Antibody Fv edits against a DNA-binding protein

The site on this DNA-binding protein poses a mixed chemical problem. Its helices and loops present leucines and a phenylalanine among charged side chains and an exposed histidine, so a binder has to cover nonpolar surface while leaving the polar groups a partner or access to water.

Target sequence: MTSTEENIIERYGALLTLPQVAELLHRSPEGLRVTLTRDNDVSRKLLPARIKIGRRVLFKTAAVARLFAE

Starting Fv: VH: QVHLVQSGAEVKEPGSSVTVSCKASGGTYKNLYISWVRQAPGQGLEWMGGILMFFNLTTSAQRFQGRVTFTADESTTTVYMDLSSLRSDDTAVYYCARLELIFSSFNPGSAYYTIWSWGQGTLVTVSS VL: EIVMTQSPATLSLSSGERATLSCRASRSVRSRLAWYQQKPGQAPRLLIYDATTRATGFSARFAGSGSGTEFTLTISSLQSEDSAIYYCQQSFEPNAYTFGQGTKVEIK

Here is the predicted structure of the unmutated complex.
């Protein structure tokens, strides 16, 4: 039995796009983007995983996966 | 194995509200996504929305927006569905269901939630 | 919203026969299609997910196929315990999951 955390790590590369994170949270990409501009439970959990590479905003897969740890 | 146990049947007056509870037991419950589906007598299934417990994130089907609220108590692993302004056509069995995150082999880098396991159902009768 | 249409409404067959149930989506749902079995007085039970993957506890007699807009559930040798209503359901739209109206399978 493979946990959700393990599946996210196995199925994705080192970084997630915002649309991929939105799918994991059952959100639209725009809905998630708006959520991340505010101080709430979601943004407090996700912003530490966020990184920028050039103009691209991405998320560290391992950090996002830990939010689904059992 | 997670088991979903719902509160008992309710009889309600038109215009009132109902709260149905759904308790998860028998397993590990971190990051549960609990959704609700109803079924009117002799009819098909209608998805209402749900809540991703750890994130306190809710989704409601558009036809129920303004009337349905989902809340959770993480300490008891219980989700609540509140439906207000009840009408006779709200008479139905209300199921809670655990959603599971599916990593489809057909679409790498993509995931989605599907309805995985169901509670026993709660009959809500709205008298006319 | 995506409309799911099932046919036939009722399928009445003898034990041992092959049952074929159809489910059509009004727009592509890719592989994001599940089938549920519901017996009288019971909650639905997940039978097939991701179009073709059989849920634990169901015999290999059950097979799901299709993608996009056309999906089929096949029961290769119908048994008495298979008498139930079968629903298809799309998970393509995260805010608007929809079910087909169901196909009732009866044993003569």
């Amino acid at each position: 039995m493979t946990s959700t955390e393990e599946n996210i790590i196995e199925r994705y590369g080192a970084l997630l796009t915002l649309p991929q994170v939105a799918e994991l949270l059952h959100r639209s990409p725009e809905g998630l983007r708006v959520t991340l501009t505010r101080d709430n439970d979601v943004s407090r959990k996700l912003l530490p995983a966020r990184i920028k590479i050039g103009r691209r905003v991405l998320f560290k897969t391992a950090a996002v996966a830990r939010l689904f740890a059992e | 194995q997670v088991h979903l146990v719902q509160s008992g049947a309710e009889v309600k007056e038109p215009g009132s509200s109902v709260t149905v509870s759904c308790k998860a037991s028998g397993g590990t419950y971190k990051n549960l996504y609990i959704s609700w589906v109803r079924q009117a007598p002799g009819q098909g299934l209608e998805w209402m929305g749900g809540i991703l417990m750890f994130f306190n994130l809710t989704t409601s089907a558009q036809r129920f927006q303004g009337r349905v609220t989902f809340t959770a108590d993480e300490s008891t692993t219980t989700v609540y569905m509140d439906l207000s302004s009840l009408r006779s056509d709200d008479t139905a069995v209300y199921y809670c269901a655990r959603l599971e995150l599916i990593f489809s082999s057909f679409n790498p880098g993509s995931a989605y939630y599907t309805i995985w396991s169901w509670g026993q159902g709660t009959l809500v009768t709205v008298s006319s | 919203e995506i409309v799911m249409t099932q046919s036939p409404a009722t399928l009445s067959l003898s034990s041992g026969e092959r049952a074929t149930l159809s489910c059509r989506a009004s727009r592509s749902v890719r592989s994001r299609l599940a089938w549920y079995q519901q017996k009288p007085g019971q909650a639905p039970r997940l039978l097939i997910y991701d179009a073709t993957t059989r849920a634990t506890g169901f015999s290999a007699r059950f097979a799901g196929s299709g993608s996009g807009t056309e999906f089929t559930l096949t029961i290769s040798s119908l048994q008495s315990e298979d008498s139930a209503i079968y629903y298809c359901q799309q998970s393509f739209e995260p805010n608007a999951y929809t079910f087909g109206q169901g196909t009732k399978v009866e044993i003569k």

All structures and changes in binding here are computed, and none is measured. Binder residues carry H: for the heavy chain or L: for the light chain, target residues have no prefix, and numbering is sequential along each chain. Each mutant is made from and compared with the reference, the best design so far.

1. The H:Leu52Trp/H:Phe55Met/L:Tyr97Arg mutation severely compromises predicted affinity. In the reference, both CDR-H2 residues rest on Leu25, H:Phe55 also reaches Lys45 and Leu67, and L:Tyr97 hydrogen-bonds to His26. The mutant has no reliable modelled pose, so the loss cannot be traced to one edit. The starting design remains the reference.

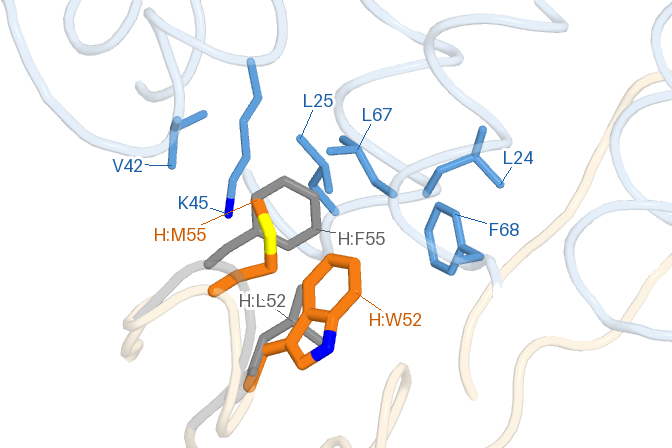
H:Phe55Met and H:Leu52Trp near Leu25, Lys45 and Leu67, with old side chains gray, new ones orange and target residues blue. Throughout, dashed lines are the polar contacts of just the one model drawn; the discussion ignores those that don't recur across predictions.

2. If the binder is edited by H:Thr58Glu/H:Tyr113Asn, it is expected to bind far less strongly. H:Thr58 bonds to Arg27 through its backbone, whereas H:Tyr113 in CDR-H3 covers Leu24 and His26 and bonds to the Leu24 backbone. Losing that ring is a plausible cause, though the mutant cannot be placed with confidence.

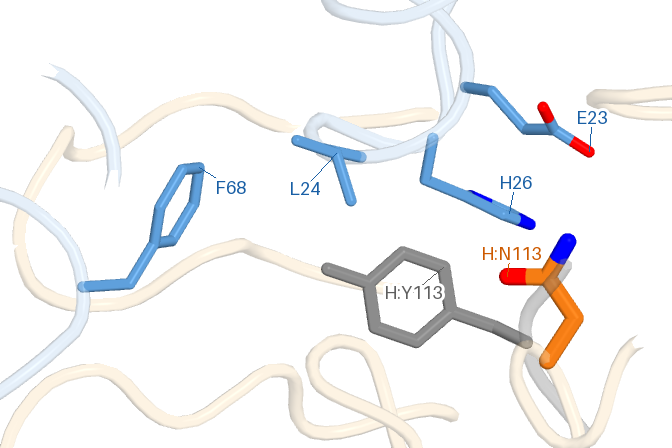
H:Tyr113Asn beside Glu23, Leu24 and His26.

3. Note on H:Thr28Asn/L:Tyr97Leu: predicted affinity stays about as is. H:Asn28 in CDR-H1 settles against Glu70, which threonine only grazes, while L:Leu97 gives up the hydrogen bond and most of the contact with His26. Either both effects are small or they cancel. Neither edit is kept.

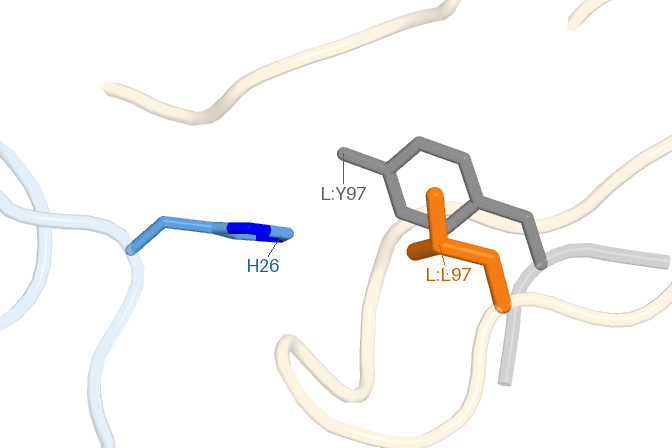
L:Tyr97Leu beside His26.

4. The H:Leu101Ser/H:Phe103Trp/H:Ala111Gly/L:Tyr97Met variant is predicted to lose much of its affinity. In the reference CDR-H3, H:Leu101 covers Leu24, H:Phe103 lies against Asn7, Ile8, Arg11 and Tyr12, and the H:Ala111 backbone bonds to Glu23. Lost nonpolar cover and a looser loop could both matter, but the new pose is too uncertain to tell.

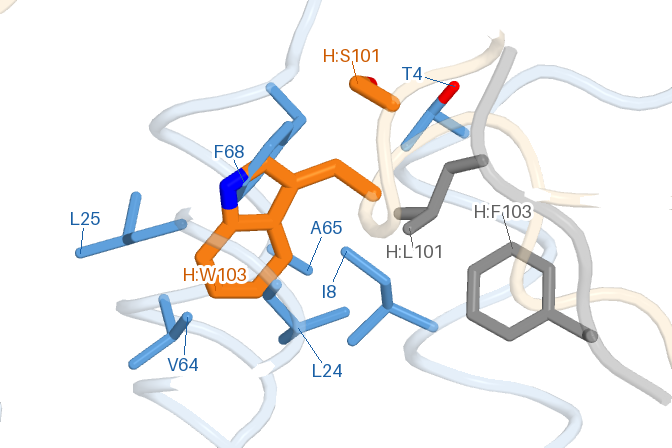
H:Phe103Trp and H:Leu101Ser, overlaid on the reference pose, near Ile8, Leu24 and Phe68.

5. H:Thr28Asn/H:Lys30Arg/H:Asn107Glu/L:Asn95Glu is predicted to favor complex formation. Two marginal CDR-H1 positions now engage the target's C-terminal end. H:Asn28 bonds to the Ala69 backbone and touches Glu70, while H:Arg30 bonds to the Arg66 backbone and lies on Phe68. Exposed carbonyls at a helix end plausibly suit such donors. L:Glu95 gains a salt bridge to Arg27, H:Glu107 makes no lasting contact, and H:Asn31 loses its bond to Leu67. All four edits enter the reference.

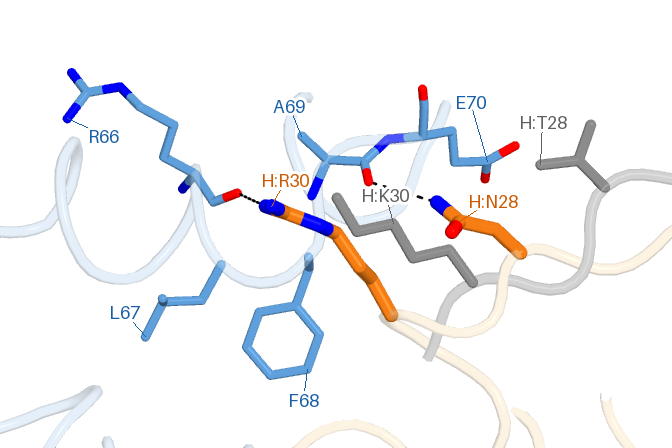
H:Lys30Arg and H:Thr28Asn along Arg66 to Glu70.

6. With H:Asn28Asp/H:Leu52Ile/H:Phe55Arg/H:Phe103Tyr, predicted binding goes down sharply. No trustworthy pose emerges. One suspect is H:Arg55, which brings a positive charge to where phenylalanine covers Leu25, Leu67, Phe68 and the already positive Lys45.

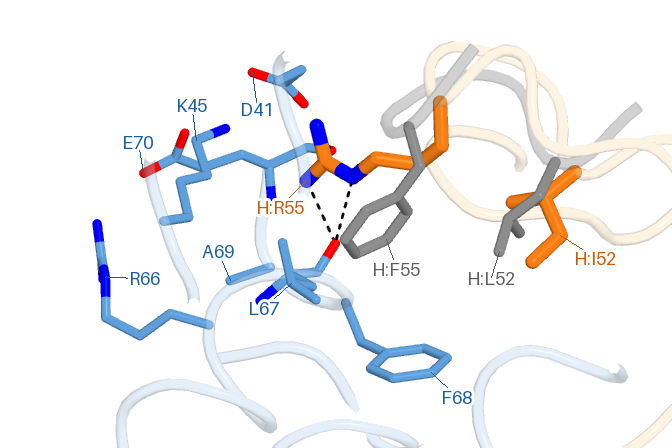
H:Phe55Arg and H:Leu52Ile with Asp41, Lys45, Leu67 and Phe68.

7. The H:Asn31Gln/H:Leu101Phe/L:Pro94Val mutation greatly compromises computed affinity. Locally little looks amiss: H:Gln31 engages Thr4 and Phe68, H:Phe101 still meets Leu24, and L:Val94 keeps the backbone bond to His26. However, H:Phe103 leaves Tyr12 and Leu24, and H:Gly109 loses its bond to Gln20. The bulkier H:Phe101 may be displacing CDR-H3.

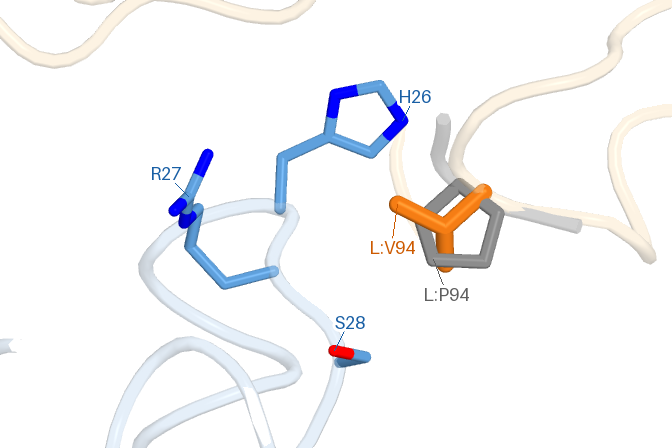
L:Pro94Val beside His26, Arg27 and Ser28.

8. Edited by H:Asn31Glu/H:Thr58Ile, the binder is expected to bind more strongly. H:Glu31, a longer hydrogen-bond acceptor, turns a glancing contact with Thr4 into a bond, and H:Ile58 preserves the backbone bond to Arg27. H:Asn28 gains a bond to the Phe68 backbone and H:Arg30 reaches Leu67, suggesting that a better-seated CDR-H1 outweighs the loss of the L:Glu95 salt bridge in this model. Both edits are carried forward.

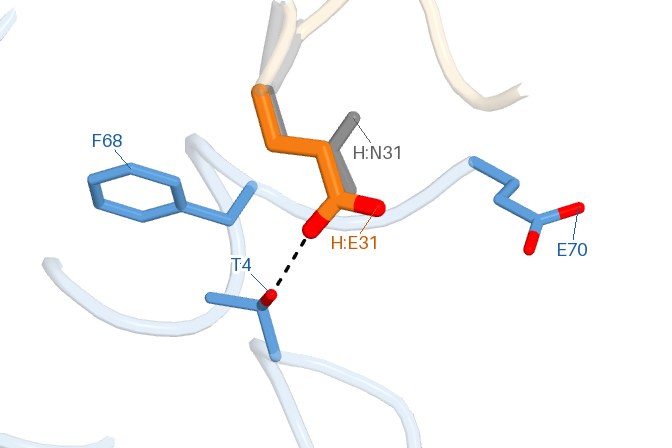
H:Asn31Glu with Thr4, Phe68 and Glu70.

9. Note on H:Tyr33Val/H:Leu52Phe/H:Tyr112His: predicted affinity improves. H:Phe52 spans Leu25 and Phe68, where leucine reaches only Leu25. H:Val33 still touches His26 without tyrosine's hydrogen bond, and H:His112, like its predecessor, has no stable contact. Nearby, H:Arg30 and H:Phe54 gain contacts with Leu67, while H:Phe55 leaves Phe68. The new ring may cover this nonpolar patch better, though its effect is not isolated. This mutant becomes the reference.

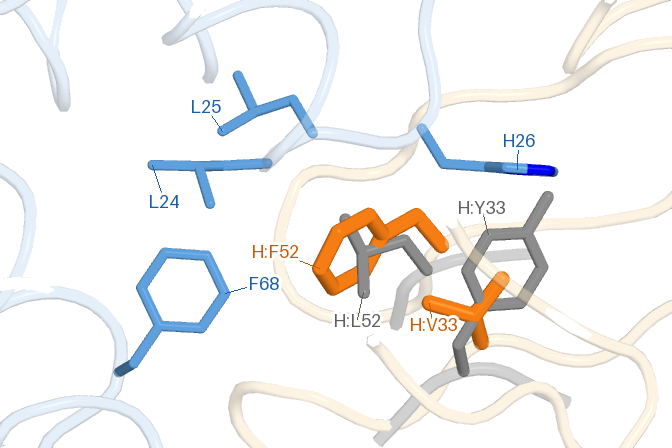
H:Leu52Phe and H:Tyr33Val near Leu25, His26 and Phe68.

10. The H:Phe55Val/H:Leu99Val/H:Ser110Asp variant is predicted to lose a great deal of affinity. H:Val55 retains Val42 but no longer reaches Leu25, Lys45 or Leu67, and H:Val99 draws back from His26. H:Asp110 places a negative charge near Glu23. Both poorer packing and repulsion probably contribute.

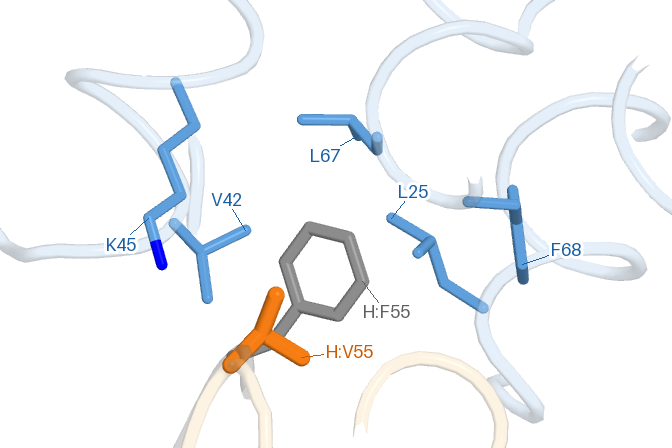
H:Phe55Val among Leu25, Val42, Lys45 and Leu67.

11. H:Phe55Trp/H:Ile58Met/H:Leu101Tyr is expected to disfavor complex formation strongly. Yet H:Trp55 adds Leu46 to its contacts, the H:Met58 backbone bonds to Arg27, and H:Tyr101 bonds to Tyr12 while staying on Leu24. There are losses elsewhere, including the bond from H:Arg30 to Arg66, but the contacts do not readily explain so large a drop.

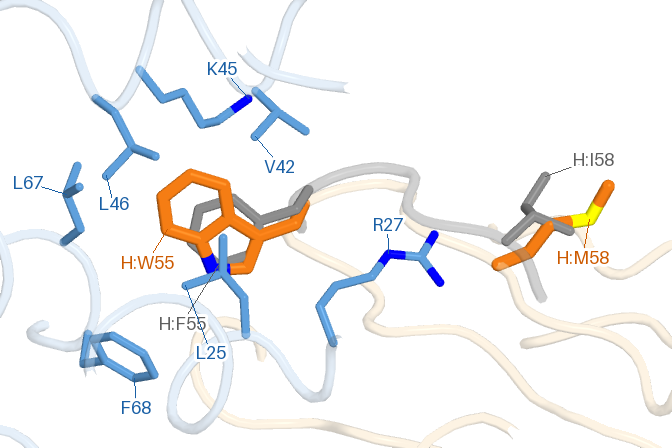
H:Phe55Trp and H:Ile58Met with Leu25, Arg27, Lys45 and Leu46.

12. With H:Thr59Val/H:Ala111Phe, computed binding falls steeply. Valine lacks the hydroxyl through which H:Thr59 bonds to Arg27, and phenylalanine adds bulk where the CDR-H3 backbone meets Glu23. Either could be costly, and there is no dependable pose to decide between them.

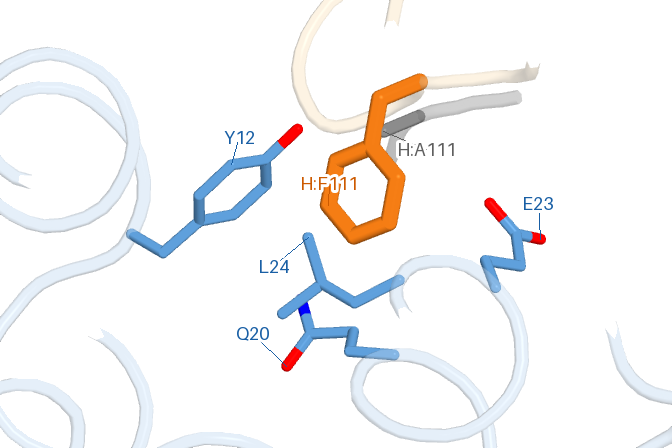
H:Ala111Phe near Tyr12, Gln20, Glu23 and Leu24.

13. The H:Phe52Leu/H:Phe54His/H:Gly109Arg/L:Arg32Lys mutation compromises predicted affinity. H:Leu52 loses Phe68, and H:His54 only brushes Lys45 and Leu67. H:Arg109 trades the backbone bond to Gln20 for contact with Tyr12, while L:Lys32 preserves the salt bridge to Glu23. Thinner nonpolar cover from CDR-H2 is a reasonable reading.

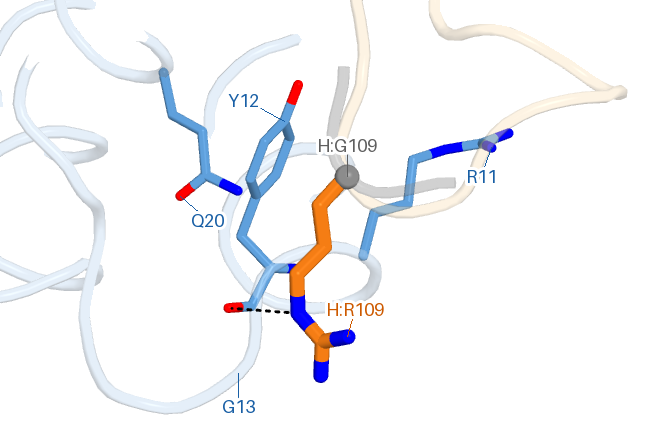
H:Gly109Arg near Arg11, Tyr12 and Gln20.

14. If edited by H:Phe55Leu/H:Thr59Asp/H:Phe103Tyr/H:Gly109Glu, the binder is expected to bind about as strongly. H:Leu55 loses Val42 and Leu67, and H:Tyr103 loses Ile8. In possible compensation, H:Asp59 forms a salt bridge with Arg27, and H:Glu109 touches Tyr12 while keeping the backbone bond to Gln20. The reference stands.

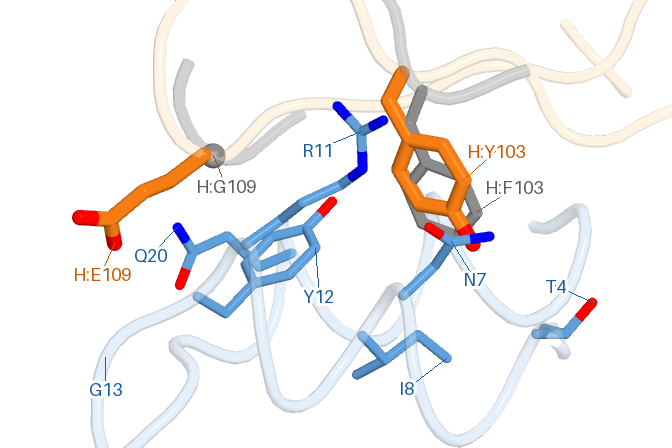
H:Phe103Tyr and H:Gly109Glu with Asn7, Ile8, Arg11, Tyr12 and Gln20.

15. Note on H:Leu57Ile/L:Arg32Lys/L:Tyr97Phe: modelled affinity is essentially unchanged. H:Ile57 still meets Leu25, Arg27 and Val42, and L:Lys32 still pairs with Glu23. L:Phe97 stays against His26 without a hydroxyl, which suggests, together with mutant 3, that this hydrogen bond is dispensable. The edits are not kept.

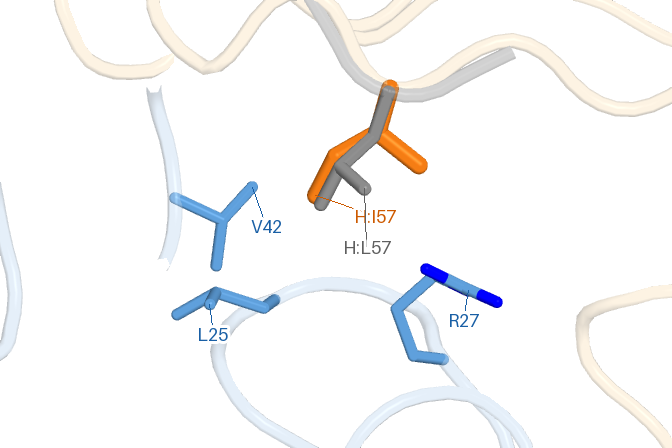
H:Leu57Ile among Leu25, Arg27 and Val42.

16. The H:Asn28Thr/H:Arg30Lys/H:Phe55Leu/H:Leu57Phe variant is predicted to lose affinity. The two CDR-H1 reversions remove the bonds to the backbone of Arg66, Leu67 and Phe68. H:Leu55 holds only Leu25, and H:Phe57 shifts from Leu25 to Thr35. Since mutant 14 tolerates H:Leu55, the lost bonds are a likely contributor.

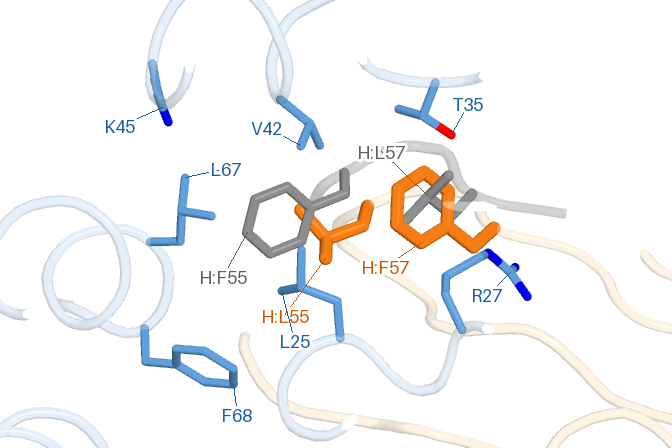
H:Leu57Phe and H:Phe55Leu with Leu25, Arg27, Thr35 and Val42.

17. H:Arg30Phe/H:Phe52Ile is predicted to disfavor complex formation heavily. The H:Phe30 side chain cannot donate arginine's hydrogen bonds and finds no lasting contact. H:Ile52 loses Phe68 and only skims Leu25 and His26. H:Asn28 and H:Glu31 also let go of Phe68, suggesting that these neighboring contacts support one another.

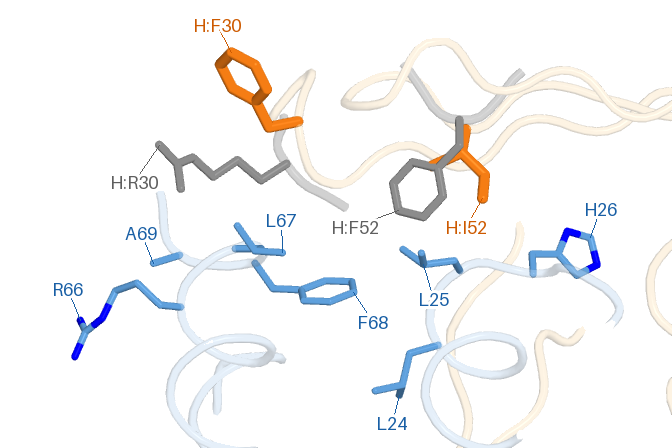
H:Phe52Ile and H:Arg30Phe near Leu25, Arg66, Leu67 and Phe68.

The best design overall is mutant 9, which also carries the edits of mutants 5 and 8. It is predicted to bind far better than the start, and its confidently modelled interface includes the salt bridge from L:Glu95 to Arg27.

Final Fv: VH: QVHLVQSGAEVKEPGSSVTVSCKASGGNYRELVISWVRQAPGQGLEWMGGIFMFFNLITSAQRFQGRVTFTADESTTTVYMDLSSLRSDDTAVYYCARLELIFSSFEPGSAHYTIWSWGQGTLVTVSS VL: EIVMTQSPATLSLSSGERATLSCRASRSVRSRLAWYQQKPGQAPRLLIYDATTRATGFSARFAGSGSGTEFTLTISSLQSEDSAIYYCQQSFEPEAYTFGQGTKVEIK

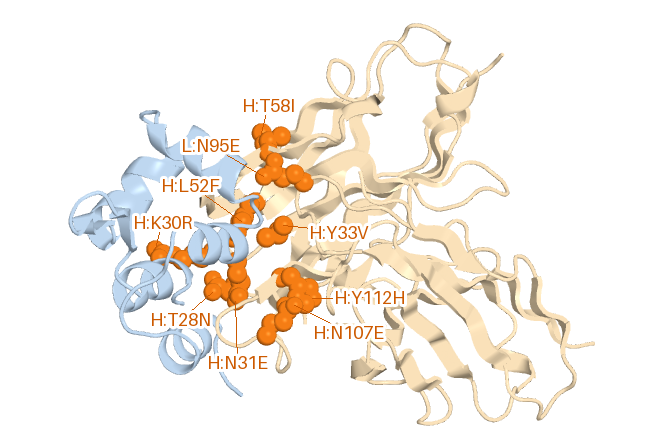
The final complex, with the target pale blue, the binder pale orange and side chains that differ from the start as orange spheres.

Because every mutant combines edits, preferences at single positions are inferences. The predictions favor nonpolar cover over Leu25, Val42, Leu67 and Phe68, supplied by H:Phe52, H:Phe54 and H:Phe55, with leucine or isoleucine at H:57. Beside that patch, they favor the donors H:Asn28 and H:Arg30 against the target's C-terminal backbone, and the acceptor H:Glu31 at Thr4.

Across the rest of the site, they favor keeping H:Leu101 and H:Tyr113 on Leu24, and a phenylalanine-sized ring at H:103 against Arg11 and Tyr12. His26 seems to need enclosing more than it needs hydrogen bonds from H:33 or L:97. Glu23 suits a positive residue at L:32, and Arg27 suits polar or acidic partners at H:59 and L:95.

The changes to avoid are those seen only in mutants with weaker predicted binding. These include isoleucine or tryptophan at H:52, a small, charged or oversized residue at H:55, serine or an aromatic ring at H:101, an acid at H:110 and bulk at H:111. Added contacts alone do not ensure better predicted binding, so a larger side chain is best judged together with what its neighbors lose.